# A minibinder along the helices and strand edge of YbaB

The starting design is a 94-residue minibinder that lays a long helix across its target and pairs a short strand with one of the target's own. That target is the DNA-binding protein YbaB from Saccharopolyspora, or possibly one domain of it.

Target sequence: MSKQSSERIAEELAQAQDRYKRAVQQAEELREKQVVVDLESDLGQLVLTAYGELVAVRLNTEELRYANGRSLAEAIKRALEQGEEQARQLREPEEPKGWI

Starting design: MSADALAYQEAMAAEAKKRSQKLREKLLELIEENGFPLFLFEDLTIDMADFRKFDDEELEEFVKEMAEAIKNGDPEALEALLKRIEEEAKKKDQ

Predicted complex (target, then binder):
């Protein structure tokens, strides 16, 4: 392997390492972004990260006067599914242009 | 976005889902079994980030204490418990 070929390989490795480090930093910055999902019937909100981690549950407890635990649990379950989908969309880049 | 970045993001999402699965199940059980007395409380925010720092036994004990405070209609007890959970979570960061 020539000296120039060895230097080119080292440069390519350094560039690949830089791209990986930037990708990791970008992914970690996405973790700081949040998705807020409203519960049905104004029962509250869920807050998730862009990776679907549940961060907070906010309940409008006055509205629970007309609900029960099972219906609230089902509302939370459905909102979690919505939040996971919204988080996935937040991680994805813009949709491809239609003239590919 | 490069293929490396997408793969890394998907791995982070899968790990986040795995880590939060048990916590979600405990939350839903708590709400289903004890959610009705919550109308006796003022608006409530539960910070889930602190709960991820506990093992299964610690989590089950905190959930039992939360259920008791909710069942008794005792918002001061619930607020004090949530504050203790926050303090205990900070100790695990040390």
């Amino acid at each position: 392997m020539s000296k120039q070929s060895s230097e080119r390989i080292a440069e390519e490795l350094a560039q690949a390492q830089d791209r990986y480090k930037r990708a990791v930093q970008q992914a970690e910055e996405l973790r700081e972004k949040q998705v807020v999902v409203d519960l049905e019937s104004d029962l509250g909100q869920l807050v998730l990260t862009a990776y679907g981690e549940l961060v907070a549950v906010r309940l409008n407890t006055e509205e629970l006067r007309y609900a029960n635990g099972r219906s609230l649990a089902e509302a939370i379950k459905r909102a979690l599914e919505q939040g996971e989908e919204q988080a996935r969309q937040l991680r994805e880049p813009e949709e491809p242009k239609g003239w590919i | 976005m490069s293929a490396d970045a997408l793969a890394y993001q998907e791995a982070m999402a899968a790990e986040a889902k795995k880590r939060s699965q048990k916590l979600r199940e405990k939350l839903l059980e708590l709400i289903e079994e004890n959610g009705f007395p919550l109308f006796l409380f003022e608006d409530l925010t539960i910070d889930m980030a602190d709960f991820r720092k506990f093992d299964d036994e610690e989590l089950e004990e905190f959930v039992k204490e939360m259920a008791e405070a909710i069942k008794n209609g005792d918002p001061e007890a619930l607020e004090a418990l949530l504050k203790r959970i926050e303090e205990e979570a900070k100790k695990k960061d040390q």

Every structure and outcome here reflects how a prediction model sees the interface, and none comes from an experiment.

Early in the binder's long helix, Tyr8, Gln9 and Met12 cover a patch formed by target Val24, Ala27, Leu30 and Tyr51. Further along, binder Arg19 and Arg24 form salt bridges with target Glu53 and Glu84, while binder Leu28 and Ile31 rest against the target helix bearing Ala73 and Ile76. Binder Leu44, Ile46 and Met48 then make backbone hydrogen bonds with target Leu59, Val57 and Val55.

Each candidate is built from and compared with the reference, meaning the best design so far.

## The strand edge and the Tyr51 patch

Candidate 1 combines p.Phe39Trp, p.Thr45Glu and p.Met48Val, and the predicted effect is strongly negative. In the reference, binder Phe39 lies against target Leu64 and Arg65, binder Thr45 against target Arg58, and binder Met48 along target Leu54 through Val57. The candidate cannot be placed reliably, so its contacts are unknown. A short, branched valine may cover the strand less well than methionine, but any of the swaps could be responsible. None is kept.

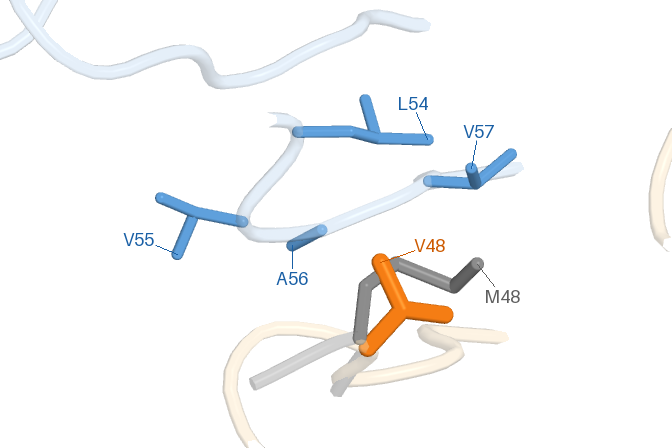
The p.Met48Val swap beside target Leu54, Val55, Ala56 and Val57, with the old side chain in gray, the new one in orange and target residues in blue. Only one of the repeated predictions is pictured each time, with dashes for its possible hydrogen bonds; the description keeps to bonds found in a majority of the models.

Candidate 2, p.Gln9Phe, has a neutral predicted effect. Binder Gln9 touches target Leu30, and the ring extends this to target Gln26, Ala27, Tyr51 and Arg91. Meanwhile, binder Tyr8 loses target Val24 and Ala27, and binder Met12 also loses Ala27. The ring seems to gain surface at its neighbours' expense, and the reference stays.

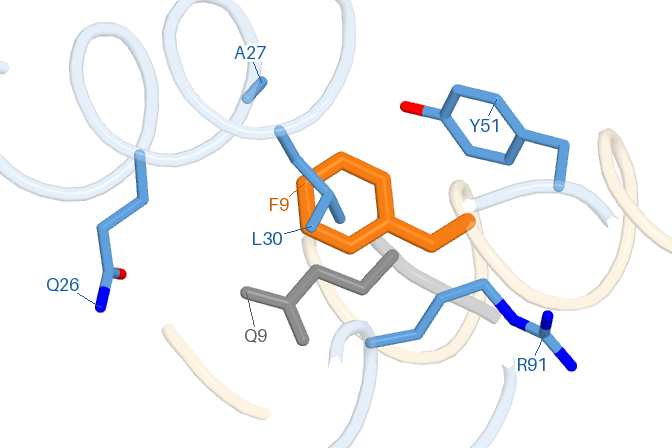
The p.Gln9Phe swap with target Gln26, Ala27, Leu30, Tyr51 and Arg91.

For candidate 3, with p.Met12Tyr, p.Phe36Trp and p.Phe41Ser, the predicted effect is negative. Binder Tyr12 keeps target Tyr51 and trades Ala27 for a hydrogen bond to target Arg31. Binder Trp36 reaches target Leu59 and Leu64, whereas phenylalanine only grazes Ala67 and Gly69. Binder Ser41 lacks the earlier backbone hydrogen bond to target Thr61, and binder Leu28, Ile31 and Phe39 each shed some packing. These losses may outweigh the gains, and the set is dropped.

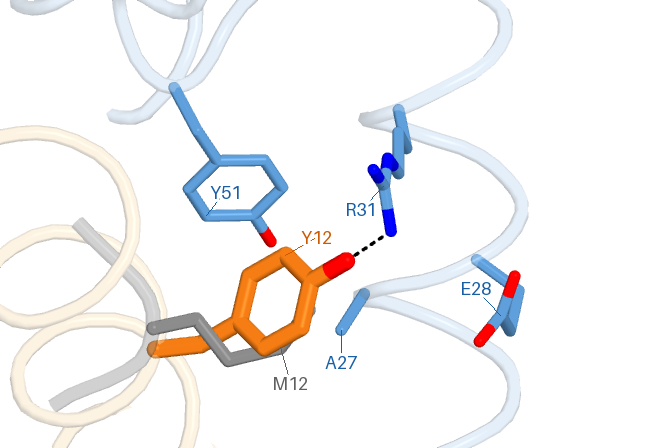
The p.Met12Tyr swap near target Ala27, Glu28, Arg31 and Tyr51.

## Around the Glu53 loop

Candidate 4 carries p.Leu23Tyr, and its predicted effect is positive. Binder Leu23 has no lasting contact with the target, but tyrosine hydrogen-bonds to target Glu53 and the backbone of Leu54. Nearby, binder Ser20 replaces Ala16 against target Glu53, and binder Arg24 meets target Leu54. The likely advantage is a longer side chain whose hydroxyl reaches polar groups on this loop. This candidate becomes the reference.

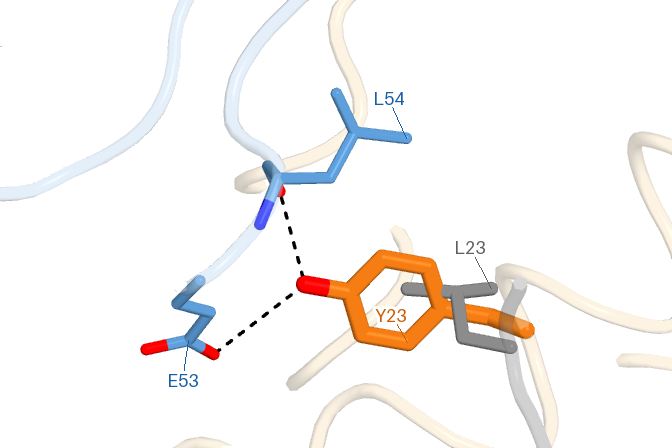
The p.Leu23Tyr swap beside target Glu53 and Leu54.

Candidate 5 joins p.Tyr23Phe, p.Ile46Met and p.Met48Phe, with a negative predicted effect. Without the hydroxyl, binder position 23 loses its hydrogen bonds and only brushes target Leu54. Binder Met46 and Phe48 preserve the backbone pairing and add contact with target Val57, but the bridge from binder Arg19 to target Glu53 disappears. A weaker polar hold on the loop is a plausible cause, though no swap is isolated. The reference is unchanged.

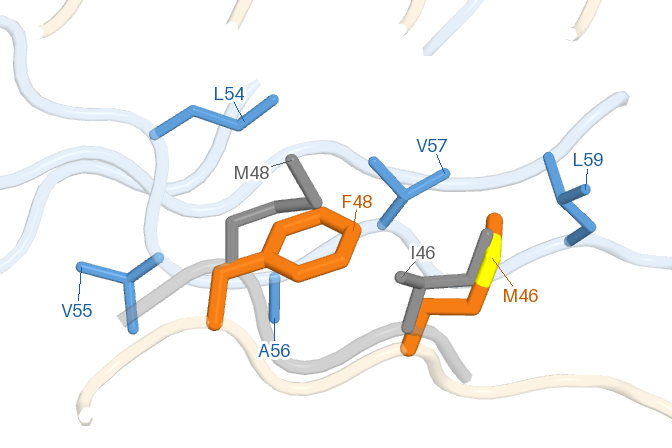
The p.Met48Phe and p.Ile46Met swaps along target Leu54, Val55, Ala56, Val57 and Leu59.

In candidate 6, p.Gln9Arg, p.Arg19Trp and p.Arg52Gln together are predicted to be neutral. Replacing binder Arg19 and Arg52 removes their salt bridges to target Glu53. Elsewhere, binder Arg9 keeps target Leu30, leaves Tyr51 and hydrogen-bonds to the backbone of target Arg91, which also pairs with binder Glu10. Gains at one site may offset losses at the other. The swaps are not carried forward.

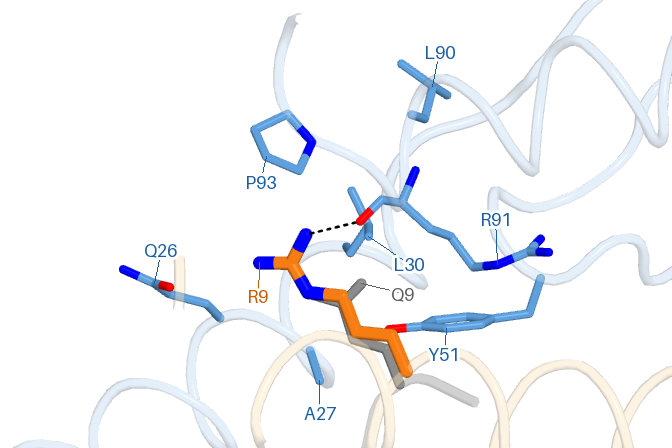
The p.Gln9Arg swap among target Gln26, Ala27, Leu30, Tyr51, Leu90, Arg91 and Pro93.

## The Ala73 helix and its approaches

Candidate 7 makes the single swap p.Leu28Trp. The predicted effect is large and negative. Binder Leu28 nestles among target Ala73, Ile76 and Lys77. Tryptophan retains Ala73 and Lys77 and adds a hydrogen bond to the Ala73 backbone, but loses Ile76. The indole is probably too bulky to settle where leucine does, and the added bond does not appear to compensate. Leucine stays.

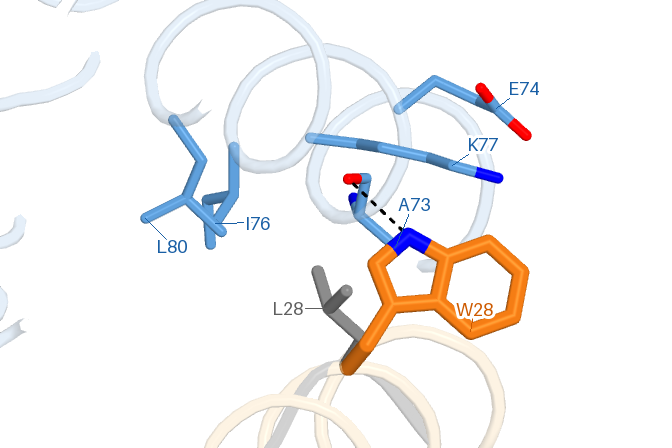
The p.Leu28Trp swap against target Ala73, Glu74, Ile76, Lys77 and Leu80.

Candidate 8 brings p.Phe36Ser, p.Leu38Ser and p.Asp43Ala, for a strongly negative predicted effect. In the reference, binder Phe36 skims target Ala67 and Gly69, binder Leu38 leans on target Leu64, and binder Asp43 hydrogen-bonds with target Thr61. No trustworthy arrangement emerges for the candidate. Stripping hydrophobic side chains from the helix end could harm the interface or the binder's own fold, and losing the aspartate may also matter. All are discarded.

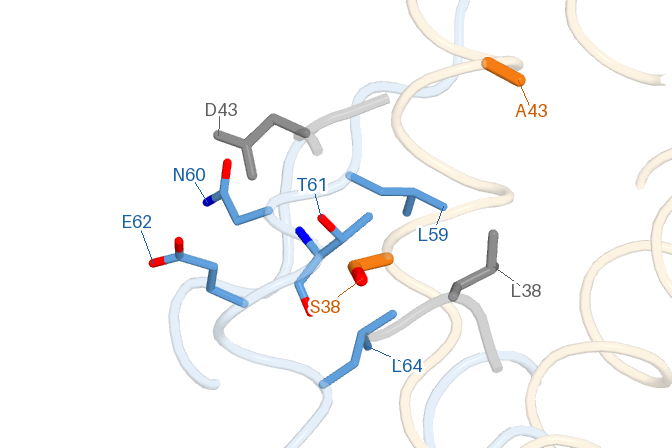
The p.Leu38Ser and p.Asp43Ala swaps, overlaid on the reference's pose, with target Leu59, Asn60, Thr61, Glu62 and Leu64.

With p.Ala13Gln, p.Arg24Asp and p.Glu32Gly, candidate 9 has a sharply negative predicted effect. Binder Gln13 gains a hydrogen bond to target Arg91, and binder position 32 has only glancing contacts before and after. Binder Asp24 keeps target Leu54 but loses Leu80 and the salt bridge to Glu84. A short acid is a poor substitute for arginine opposite a glutamate, and glycine can loosen a helix, so either could contribute. The reference stands.

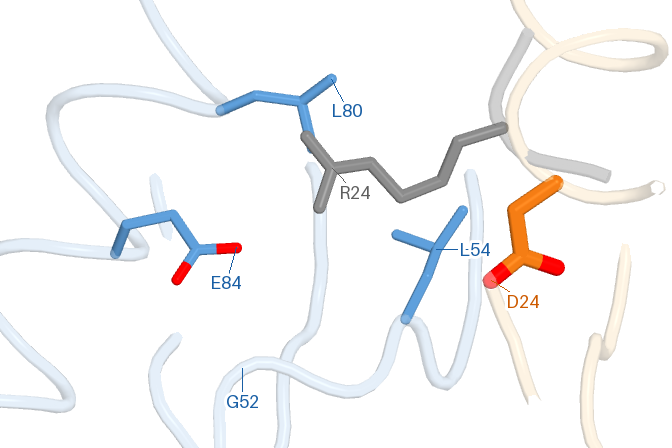
The p.Arg24Asp swap with target Gly52, Leu54, Leu80 and Glu84.

Candidate 10 is p.Ile31Tyr, whose predicted effect is negative. Binder Ile31 sits against target Leu72, Ala73 and Ile76. Tyrosine gives up Ala73 and stretches to target Val57 and Leu59. Wider reach does not help here, perhaps because a polar-tipped ring suits this aliphatic surface less well than compact isoleucine does. Isoleucine is retained.

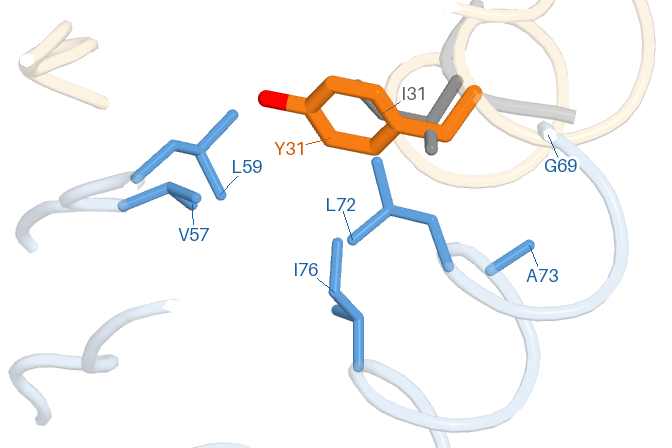
The p.Ile31Tyr swap among target Val57, Leu59, Gly69, Leu72, Ala73 and Ile76.

## The flanks and centre of the long helix

Candidate 11 introduces p.Met12Val, and the predicted effect is neutral. Binder Met12 spans target Ala27, Arg31 and Tyr51, while valine reaches only Tyr51. Salt bridges appear from binder Asp4 to target Arg19 and from binder Glu10 to target Arg91, suggesting that this region can adjust to a smaller side chain. The reference keeps methionine.

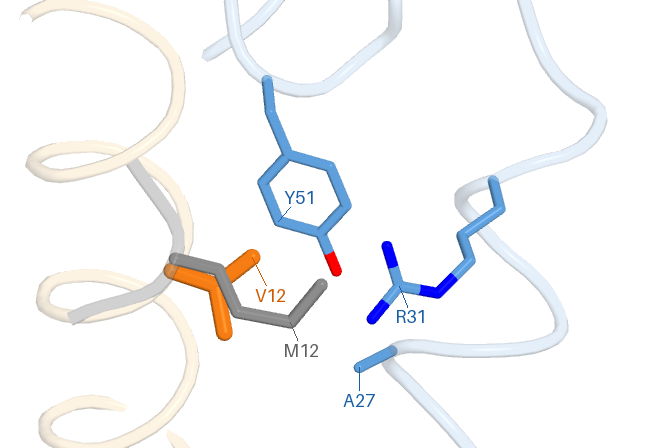
The p.Met12Val swap near target Ala27, Arg31 and Tyr51.

For candidate 12, p.Phe36Asp, the predicted effect comes out positive. The binder's ring makes only faint contact with target Ala67 and Gly69, whereas aspartate hydrogen-bonds to the Gly69 backbone. That glycine starts a target helix, where free backbone NH groups often welcome a carboxylate, so helix capping is a reasonable explanation. Binder Leu44 also gains packing with target Leu59, while binder Ile31 loses target Ile76. Asp36 joins Tyr23 in the new reference.

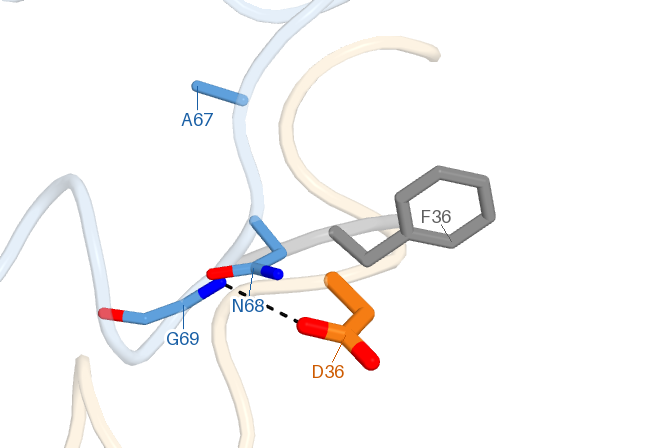
The p.Phe36Asp swap beside target Ala67, Asn68 and Gly69.

Candidate 13 groups p.Leu27Phe, p.Glu42Gly and p.Arg52Ala, giving a positive predicted effect. Binder Phe27 rests on target Val57, which leucine hardly reaches. Binder Gly42 keeps the hydrogen bond to target Thr61, a backbone contact that needs no side chain. Binder Ala52 gives up the salt bridge to target Glu53, and binder Tyr23 loses its bond to that residue too. Better filling beside the strand may explain the gain, but credit belongs to the set, which passes whole into the reference.

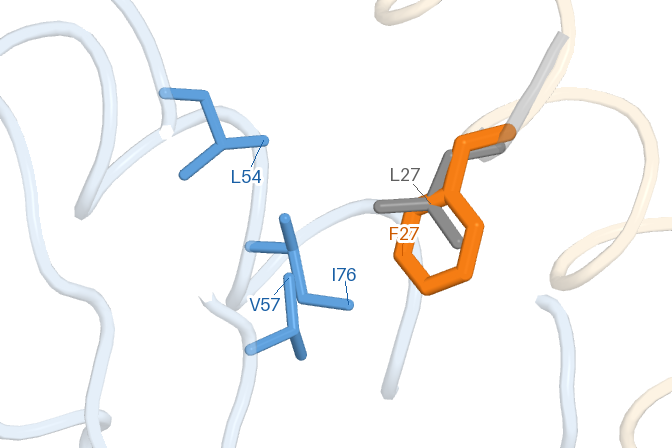
The p.Leu27Phe swap with target Leu54, Val57 and Ile76.

In candidate 14, p.Tyr23Thr has an essentially neutral predicted effect. Threonine loses the hydrogen bond to the target Leu54 backbone and finds no stable partner. Elsewhere, binder Glu32 bridges to target Arg70 and binder Phe39 regains target Arg65. These may compensate, or tyrosine may matter less now that its bond to target Glu53 is gone. Tyrosine remains in the reference.

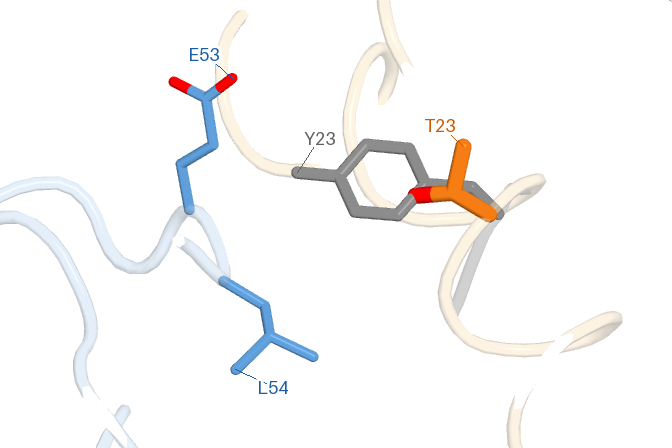
The p.Tyr23Thr swap beside target Glu53 and Leu54.

Candidate 15 combines p.Leu28Trp, p.Glu32Gln and p.Phe41Ser, and the predicted effect is heavily negative. The reference has binder Leu28 against target Ala73, Ile76 and Lys77, binder Glu32 against target Arg70, and the binder Phe41 backbone bonded to target Thr61. The candidate's placement is too uncertain to read. Tryptophan is the leading suspect, given its effect alone in candidate 7, though the other swaps may add to it. None is adopted.

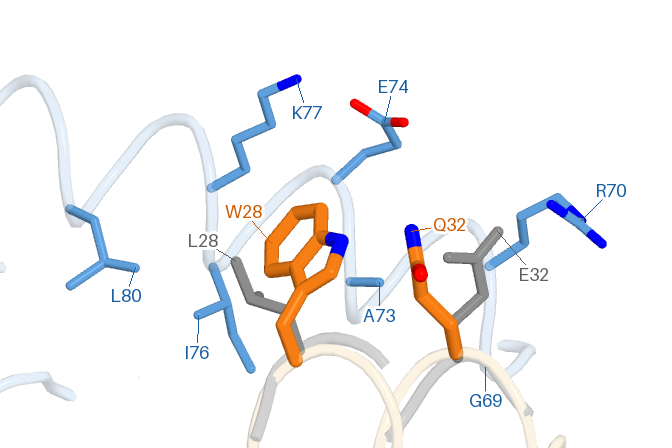
The p.Leu28Trp and p.Glu32Gln swaps with target Gly69, Arg70, Ala73, Glu74, Ile76, Lys77 and Leu80.

## The binder's N-terminal turns

Candidate 16 carries p.Ala3Leu, with a neutral predicted effect. Neither side chain engages the target consistently, which probably explains the indifference, although binder Met12 loses target Ala27. Alanine stays.

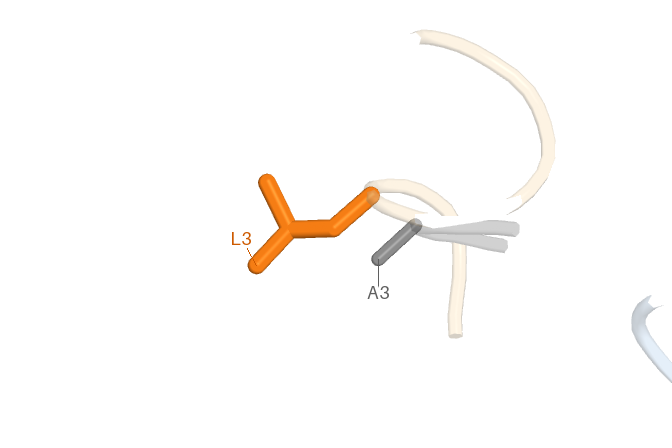
The p.Ala3Leu swap, with no target residue near enough to draw.

For p.Ala5Pro, candidate 17, the predicted effect is neutral. Proline touches target Ala23 just as alanine does. Binder Gln9 and Glu10 gain polar contacts with target Tyr51 and Arg91, while binder Met1 and Met12 lose target Pro93 and Ala27. Proline is often tolerated near the start of a helix, which may apply here. The swap is not kept.

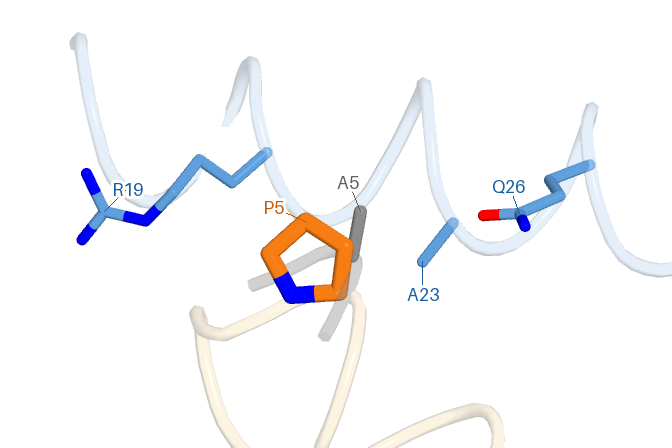
The p.Ala5Pro swap near target Arg19, Ala23 and Gln26.

Candidate 18 makes the swap p.Ala5Met and is predicted to be neutral. Methionine keeps target Ala23 and extends to Gln26, while binder Gln9 loses target Tyr51. As with proline, the side chain at this peripheral position seems to matter little, and the reference holds.

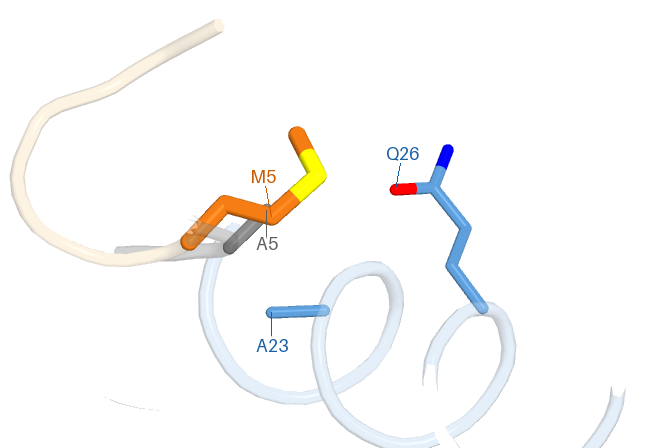
The p.Ala5Met swap beside target Ala23 and Gln26.

## The whole interface

The best design overall is candidate 13, which carries p.Leu23Tyr, p.Leu27Phe, p.Phe36Asp, p.Glu42Gly and p.Arg52Ala. Relative to the start, the predicted effect is strongly positive, and the interface is modelled with confidence.

Final design: MSADALAYQEAMAAEAKKRSQKYREKFLELIEENGDPLFLFGDLTIDMADFAKFDDEELEEFVKEMAEAIKNGDPEALEALLKRIEEEAKKKDQ

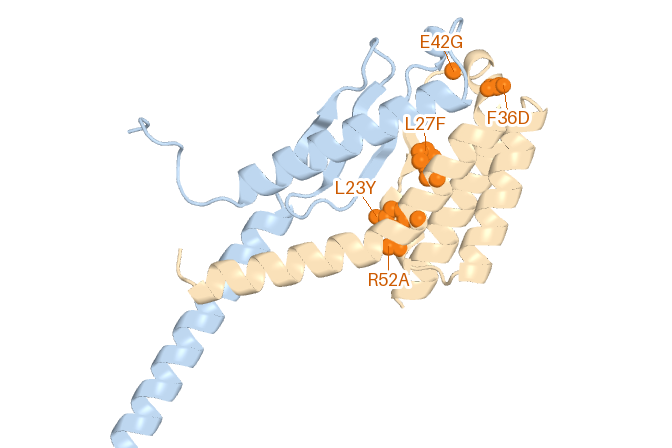
The whole final complex, with the target in pale blue, the binder in pale orange and the side chains that differ from the start as orange spheres.

Against this target, the predictions favor a closely fitted hydrophobic centre. Binder Leu28 and Ile31 supply medium aliphatic side chains for the surface around target Ala73 and Ile76, and the aromatic replacements tried there fare worse. A ring does fit at binder position 27, facing target Val57, although its benefit is seen only alongside other swaps.

Around that centre, they favor polar groups that reach the target's backbone: binder Asp36 at target Gly69, and binder Tyr23 at target Leu54, though threonine does about as well at 23 in the later background. The best design also retains binder Arg24 opposite target Glu84, hydrophobic residues at binder positions 38 and 39, backbone bonds to target Thr61, and the strand pairing through binder Leu44, Ile46 and Met48. Support for these comes only from modelled contacts and combined swaps.

The predictions argue against crowding binder positions 28 and 31 and, less directly, against reversing the charge at 24 or stripping the hydrophobic end of the long helix. They show little reward for the swaps tried singly at binder positions 3, 5, 9 and 12, where contacts shift without improving the design.